Fitting a minibinder to an NYN domain

An exposed patch of aromatic and aliphatic side chains, bordered by charged ones, poses an awkward chemical problem. A binder has to cover the greasy surface while leaving the nearby polar groups with either water or a suitable partner. Here the patch belongs to an NYN domain-containing protein from the bacterial candidate phyla, and the design is a 65-residue minibinder. All structures are computed models, and the binding outcomes are predictions drawn from them rather than measurements.

Target sequence: MLAKAITPQNIMNNIAYIDGQNLYYTTKKNNNGKWVIDLARFRVFLKERYGVIKAYYHLGYVDNENEKFYDQIQEAGFILKFREHNSLMRTTKKGNVDTDVVFDIMQSLYKGDIPGKVILISGDGDYKKLVDFLIEVEKFEKILFPARASASSLYKKLTAKYCVALDDHNTMEKIGKKKGGP

Starting design: MTKEQRIALRAFLLMAMDFKGTPEEIDKQLDAYAEILDSGAVNWEKMKSNEDMTKALQDEEEKRQ

The predicted pose of the binder on its target:
Amino acid sequence: MLAKAITPQNIMNNIAYIDGQNLYYTTKKNNNGKWVIDLARFRVFLKERYGVIKAYYHLGYVDNENEKFYDQIQEAGFILKFREHNSLMRTTKKGNVDTDVVFDIMQSLYKGDIPGKVILISGDGDYKKLVDFLIEVEKFEKILFPARASASSLYKKLTAKYCVALDDHNTMEKIGKKKGGP
Amino acid sequence: MTKEQRIALRAFLLMAMDFKGTPEEIDKQLDAYAEILDSGAVNWEKMKSNEDMTKALQDEEEKRQ
Repeated sequence: MLAKAITPQNIMNNIAYIDGQNLYYTTKKNNNGKWVIDLARFRVFLKERYGVIKAYYHLGYVDNENEKFYDQIQEAGFILKFREHNSLMRTTKKGNVDTDVVFDIMQSLYKGDIPGKVILISGDGDYKKLVDFLIEVEKFEKILFPARASASSLYKKLTAKYCVALDDHNTMEKIGKKKGGP
Repeated sequence: MTKEQRIALRAFLLMAMDFKGTPEEIDKQLDAYAEILDSGAVNWEKMKSNEDMTKALQDEEEKRQ
């Protein structure tokens, strides 16, 4: 039998982009006792399941009252991305994180800095055009919805090839904080 | 500018800058920004935000008019 060539599908080298506000608010149901994401376990999950070599955690403006939370994100293995202060008042709505994610991805594509594909963490429908574009240029791996019920209906026609919910039972067991446990 | 870089610039123009226009108007704007980037007057690789990039491109385009 001829030696089989190395299969590049197993060398993923993907880049993850987390919409931090969407993840935080969608999974902040601690008073309901449902589950809370463990960021360190999530970072390992991204590496092992999706071959993620870098994971950017997109946030709004720096708020010094959140320093311990920022430390936890960084210690978990994410790279923090904050909004810059250069364009006060130009954007009238809260929705500037999605344009920050678009900017970072397009800049990285321009630089040739995405060796694999993009993984996006958000259920926000404002990313639909970005997702469609990345699929078209063959640079999209998957969108991970923090919660299936909160994901935009714009994603209903995506196949399981391109989407998964983080609050699916098996995934929650891998990335959720354990109740009372060590 | 490579074909891949122009595709990224087009996506930035349409999604991050929310540029509206006919296909002809979009192509003209892309050509103008591509020339600015190719000349080195604006260095996209060193920009830190959508707003910085947008301002740099618009300011340089105004200088050239």

At the start, the binder's first helix lies across target Phe103, Met106, Tyr110 and Phe133. A binder loop and the beginning of the third helix add to the cover around target Phe103 and reach its polar surroundings. Each step mutates the running best and is compared with it.

1. What happens to predicted binding in the K48Y+E51N variant? Result: It likely goes down. Binder Lys48, in the loop, rests against target Glu84, whereas tyrosine only grazes target Phe103. In the third helix, binder Glu51 forms a salt bridge with target Arg83 while sitting near the like charge of Asp100. Asparagine trades both for packing and a hydrogen bond with target Asn86. Giving up complementary charges may be the cost, but neither mutation is tested alone.

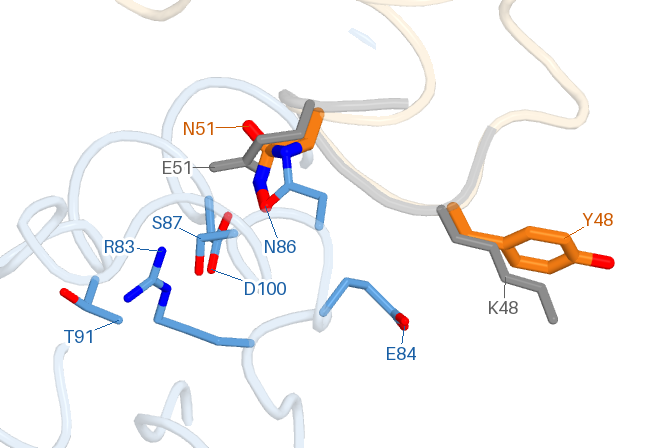
K48Y+E51N near target Arg83, Glu84, Asn86 and Asp100, with old side chains in gray, new ones in orange and target residues in blue. Each close-up shows one of several predicted models, with close polar atoms joined by dashes; the text counts only contacts that most of the models share.

2. True or false: relative to the running best, L37G would favor binding in the model. Result: False; it is predicted to disfavor binding strongly. Binder Leu37, in the second helix, only brushes target Tyr110, yet with glycine there the complex cannot be modeled reliably. Glycine removes the side chain and tends to loosen helices, so the damage may be to the binder's own fold.

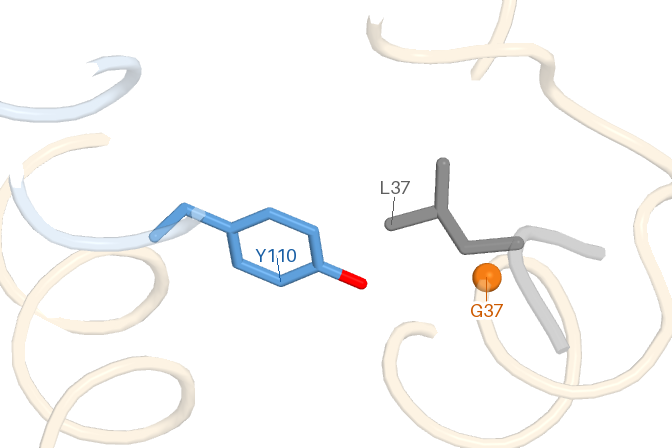
L37G beside target Tyr110.

3. Does S49F help or hurt predicted binding? Result: It hurts badly. Binder Ser49 sits in the loop against target Glu84, and the phenylalanine variant has no dependable placement on the target. A large nonpolar ring may be hard to fit where a small polar side chain meets an acidic one.

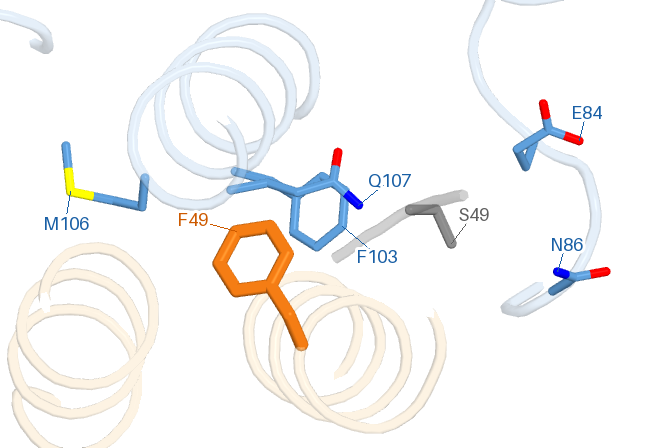
S49F laid onto the earlier design's pose, with target Glu84, Asn86, Phe103, Met106 and Gln107.

4. True or false: compared with the running best, M47E changes predicted binding very little. Result: False; modeled binding deteriorates sharply. Binder Met47, also in the loop, lies against target Phe103 and makes a backbone hydrogen bond to target Gln107. With glutamate, no trustworthy arrangement emerges. A carboxylate is costly to strip of water and probably a poor substitute beside that ring. The starting design remains the running best.

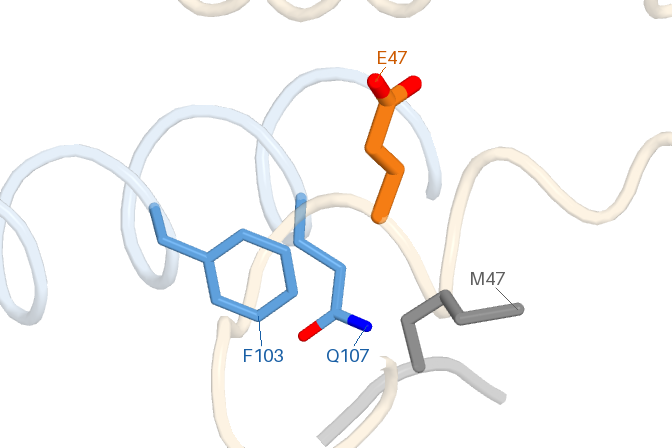
M47E laid onto the earlier design's pose, with target Phe103 and Gln107.

5. What happens to predicted binding in the M15V+N50S variant? Result: It likely goes up a great deal. In the first helix, valine keeps binder Met15's contacts with target Lys129, Leu130 and Phe133 but lets go of Val102 and Met106. In the third helix, binder Asn50 leans on target Phe103, while serine just skims Phe103 and Met106. Binder Ala16 now meets target Met106, and binder Gln5 loses its hydrogen bond to the backbone of target Tyr110. The helices may seat more comfortably, though the credit cannot be divided. Both mutations are carried forward.

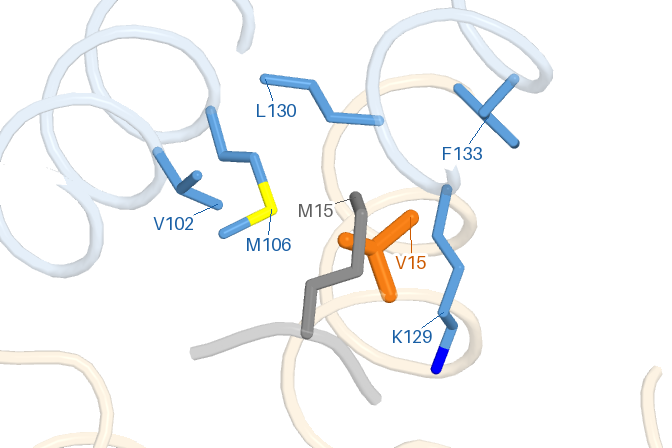
M15V among target Val102, Met106, Lys129, Leu130 and Phe133.

6. True or false: relative to the running best, L37I would favor binding in the model. Result: False; it is expected to disfavor binding. Isoleucine makes fuller contact with target Tyr110 than leucine does, and binder Met53 reaches target Phe103. However, binder Met1 leaves target Tyr110, binder Ala16 leaves target Met106, and binder Lys20 nears the like charge of target Lys129. Isoleucine, like glycine, suits a helix less well than leucine, so this position may chiefly support the binder's shape.

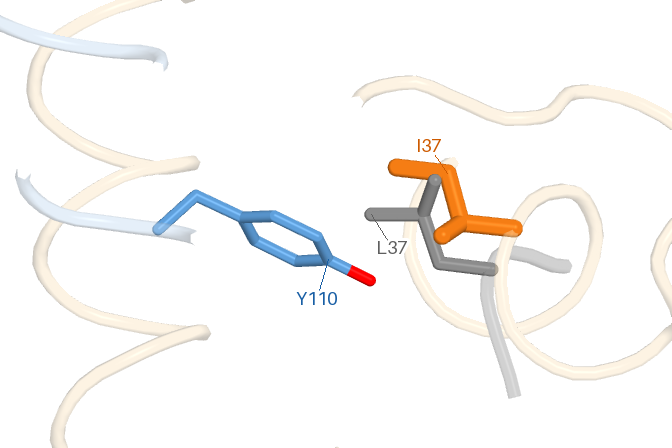
L37I beside target Tyr110.

7. Does E45Y help or hurt predicted binding? Result: It hurts considerably. Binder Glu45, in the loop, lies against target Tyr110 and Lys111, with a backbone hydrogen bond to target Gln107. Tyrosine keeps the packing but loses that bond. Elsewhere, binder Arg10 gains a salt bridge with target Glu136 and binder Met53 meets target Phe103, without making up the difference. The bulky ring may disturb how the loop sits.

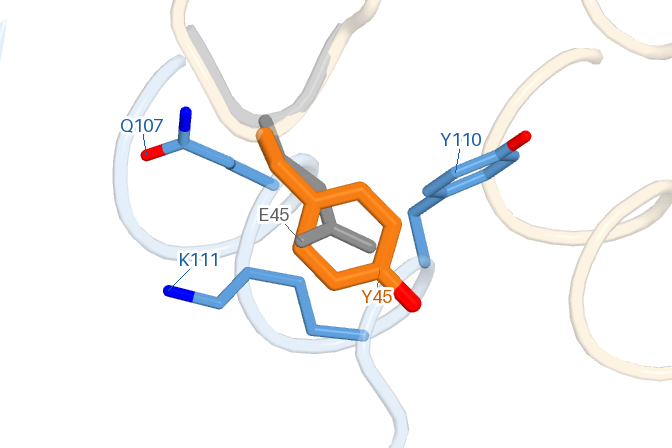
E45Y with target Gln107, Tyr110 and Lys111.

8. True or false: compared with the running best, V15W changes predicted binding very little. Result: False; computed binding deteriorates greatly. Binder Val15 touches target Lys129, Leu130 and Phe133, while tryptophan keeps Lys129 and exchanges the others for Val102. Binder Phe12 and Ala16 also come away from target Met106, and binder Arg10 from target Phe133, although binder Gln5 regains its hydrogen bond and binder Ser50 meets target Phe103. The indole seems too large to fit without lifting its neighbors.

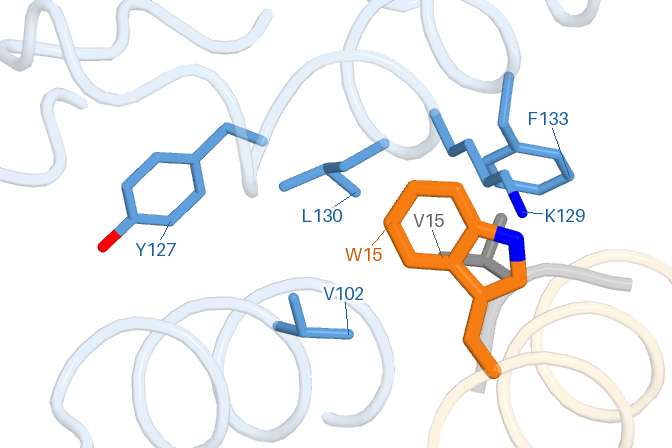
V15W among target Val102, Tyr127, Lys129, Leu130 and Phe133.

9. What happens to predicted binding in the D18L variant? Result: It likely falls steeply. Binder Asp18, in the loop after the first helix, forms a salt bridge with target Lys129. Leucine has no charge to offer and hardly reaches the lysine. New packing by binder Val15, Glu51 and Met53 does not compensate, which suggests that this charge pair is worth more than the added contact.

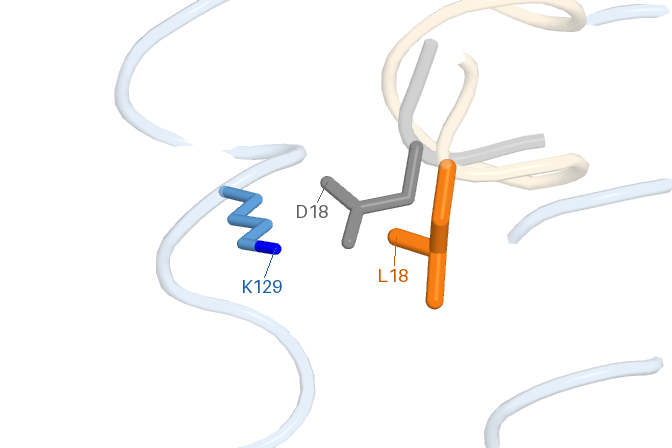
D18L beside target Lys129.

10. True or false: relative to the running best, E51Y would favor binding in the model. Result: False; predicted binding is far weaker. By now binder Glu51 only grazes target Asn86 and Leu88, so its original salt bridge is not at stake. Tyrosine settles against target Thr99, Val102 and Phe103, and the binder shifts. Among the changes, binder Trp44 loses its contact with target Met106 and its backbone hydrogen bond to Gln107, while binder Lys48 approaches the positive charge of target Arg83. Better local packing appears to come at the expense of the wider interface.

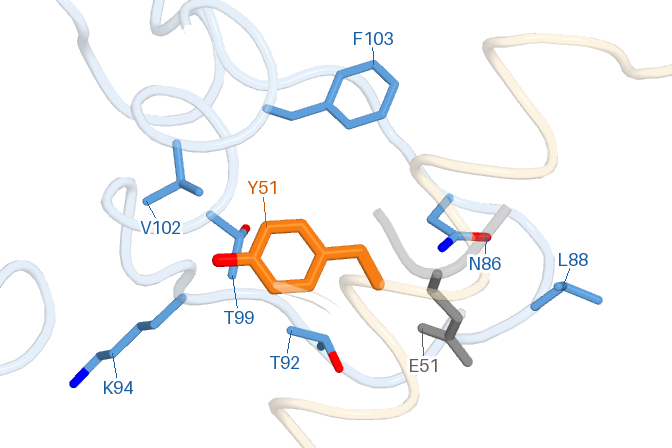
E51Y with target Asn86, Leu88, Thr99, Val102 and Phe103.

11. Does A11G help or hurt predicted binding? Result: It helps. Binder Ala11, in the first helix, presses against target Met106 and Phe133, which glycine scarcely touches. Binder Val15 now extends its contacts to target Val102 and Met106, and binder Ser50 meets target Phe103, while binder Met1, Ile7 and Ala16 lose some packing. Removing the methyl group may let the helix settle closer, outweighing glycine's usual cost to helix stability. A11G joins the running best.

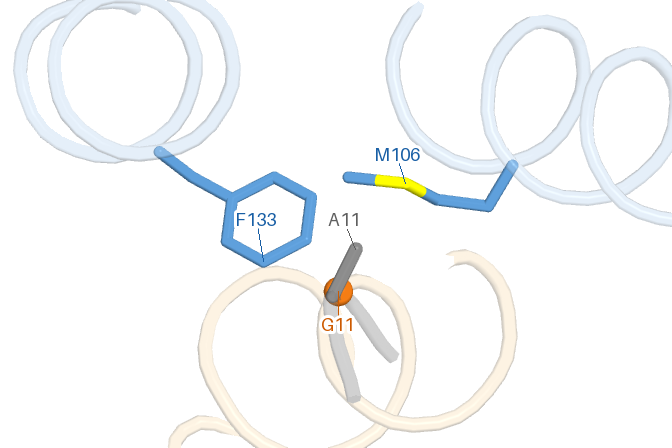
A11G with target Met106 and Phe133.

12. True or false: compared with the running best, W44F changes predicted binding very little. Result: True. Like binder Trp44, phenylalanine in this loop position covers target Phe103, Met106, Gln107 and Tyr110 and keeps the backbone hydrogen bond to Gln107. Binder Met1 and Leu37 also gain contact with target Tyr110. A single aromatic ring appears sufficient, but with no clear gain, tryptophan stays.

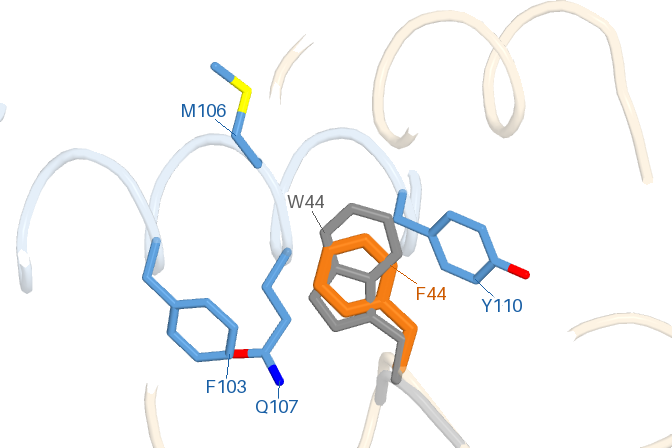
W44F among target Phe103, Met106, Gln107 and Tyr110.

13. What happens to predicted binding in the F12V variant? Result: It likely goes down. From the first helix, binder Phe12 spans target Phe103 and Met106, whereas valine reaches only Met106. The lost contact between aromatic rings is the probable cause.

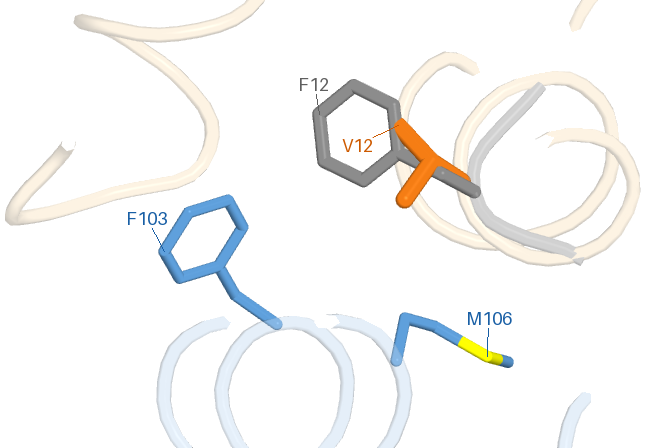
F12V with target Phe103 and Met106.

14. True or false: relative to the running best, V15I would favor binding in the model. Result: False; predicted binding is essentially unaffected. Isoleucine retains binder Val15's contacts with target Val102, Leu130 and Phe133 but drops Met106 and Lys129. These similar branched side chains seem to cover the hydrophobic patch about equally well, and valine stays.

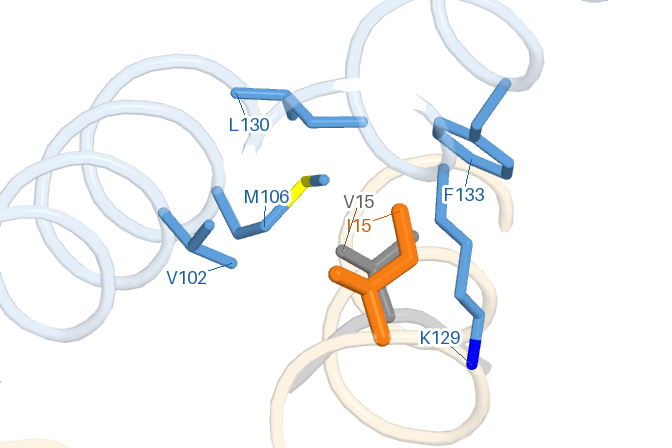
V15I among target Val102, Met106, Lys129, Leu130 and Phe133.

15. Does V15F+E45G help or hurt predicted binding? Result: Neither. Binder Phe15 keeps valine's partners except target Met106. Binder Gly45 gives up glutamate's packing against target Tyr110 and Lys111, only brushing Gln107 and Lys111. Binder Ile7 gains contact with target Phe133, and binder Asp18 loses its salt bridge to target Lys129. Given step 9, the contacts do not explain the even outcome, and the mutations may offset each other. Neither is kept.

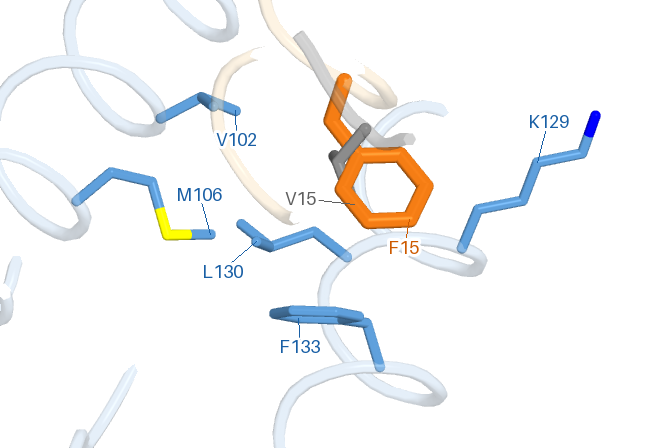
V15F among target Val102, Met106, Lys129, Leu130 and Phe133.

16. True or false: compared with the running best, A16S+S50P changes predicted binding very little. Result: True. In the first helix, binder Ala16 lightly touches target Val102, and serine adds only a faint contact with Phe103. Proline keeps binder Ser50's contact with target Phe103 and adds Thr99, while binder Met47 comes off Phe103. Proline is often tolerated at the start of a helix, which may be why it passes here. The running best is unchanged.

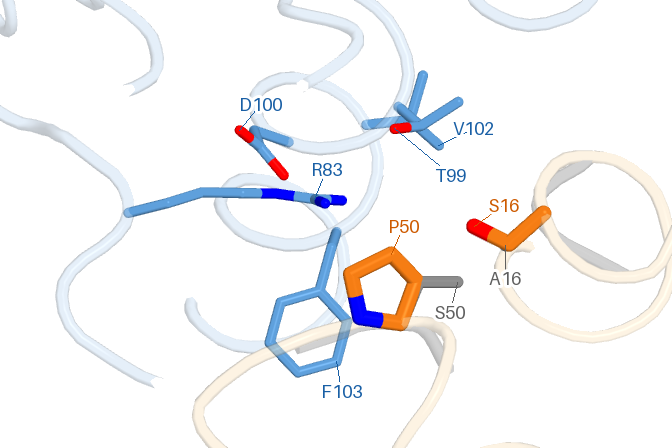
A16S+S50P with target Arg83, Thr99, Asp100, Val102 and Phe103.

The best design overall is the one from step 11, carrying A11G+M15V+N50S. It is predicted to bind far better than the start, and its interface is modeled with confidence.

Final design: MTKEQRIALRGFLLVAMDFKGTPEEIDKQLDAYAEILDSGAVNWEKMKSSEDMTKALQDEEEKRQ

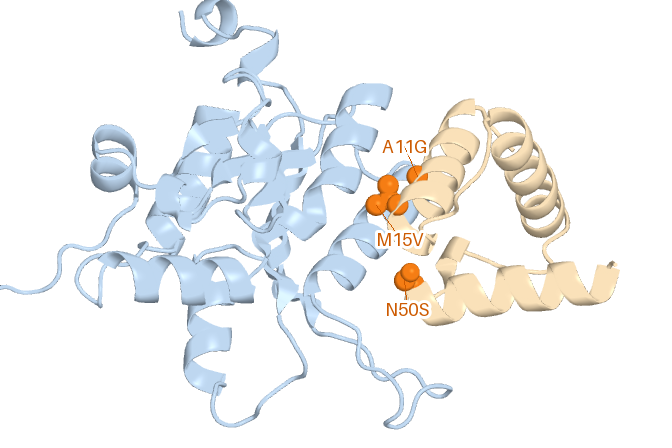
The whole final complex, with the target in pale blue, the binder in pale orange and the side chains that differ from the start as orange spheres.

So what does this target want? The predictions favor close hydrophobic cover of target Val102, Phe103, Met106, Tyr110, Leu130 and Phe133. On the binder's first helix, that means glycine at position 11, an aromatic ring at 12, and valine or isoleucine at 15, where phenylalanine is also tolerated alongside E45G. In the binder's loop, it means tryptophan or phenylalanine at 44 and methionine at 47, with their backbones hydrogen bonding to target Gln107. At the rim, the favored model pairs binder Asp18 with target Lys129 and binder Arg10 with target Glu136, though Arg10 is never mutated. Serine or proline fits binder position 50, each judged only in a pair of mutations.

The predictions disfavor tryptophan at binder position 15, aromatic rings at 45, 49 and 51, a negative charge at 47, and leucine in place of Asp18. They also favor leaving binder Leu37 alone, however little of the target it touches.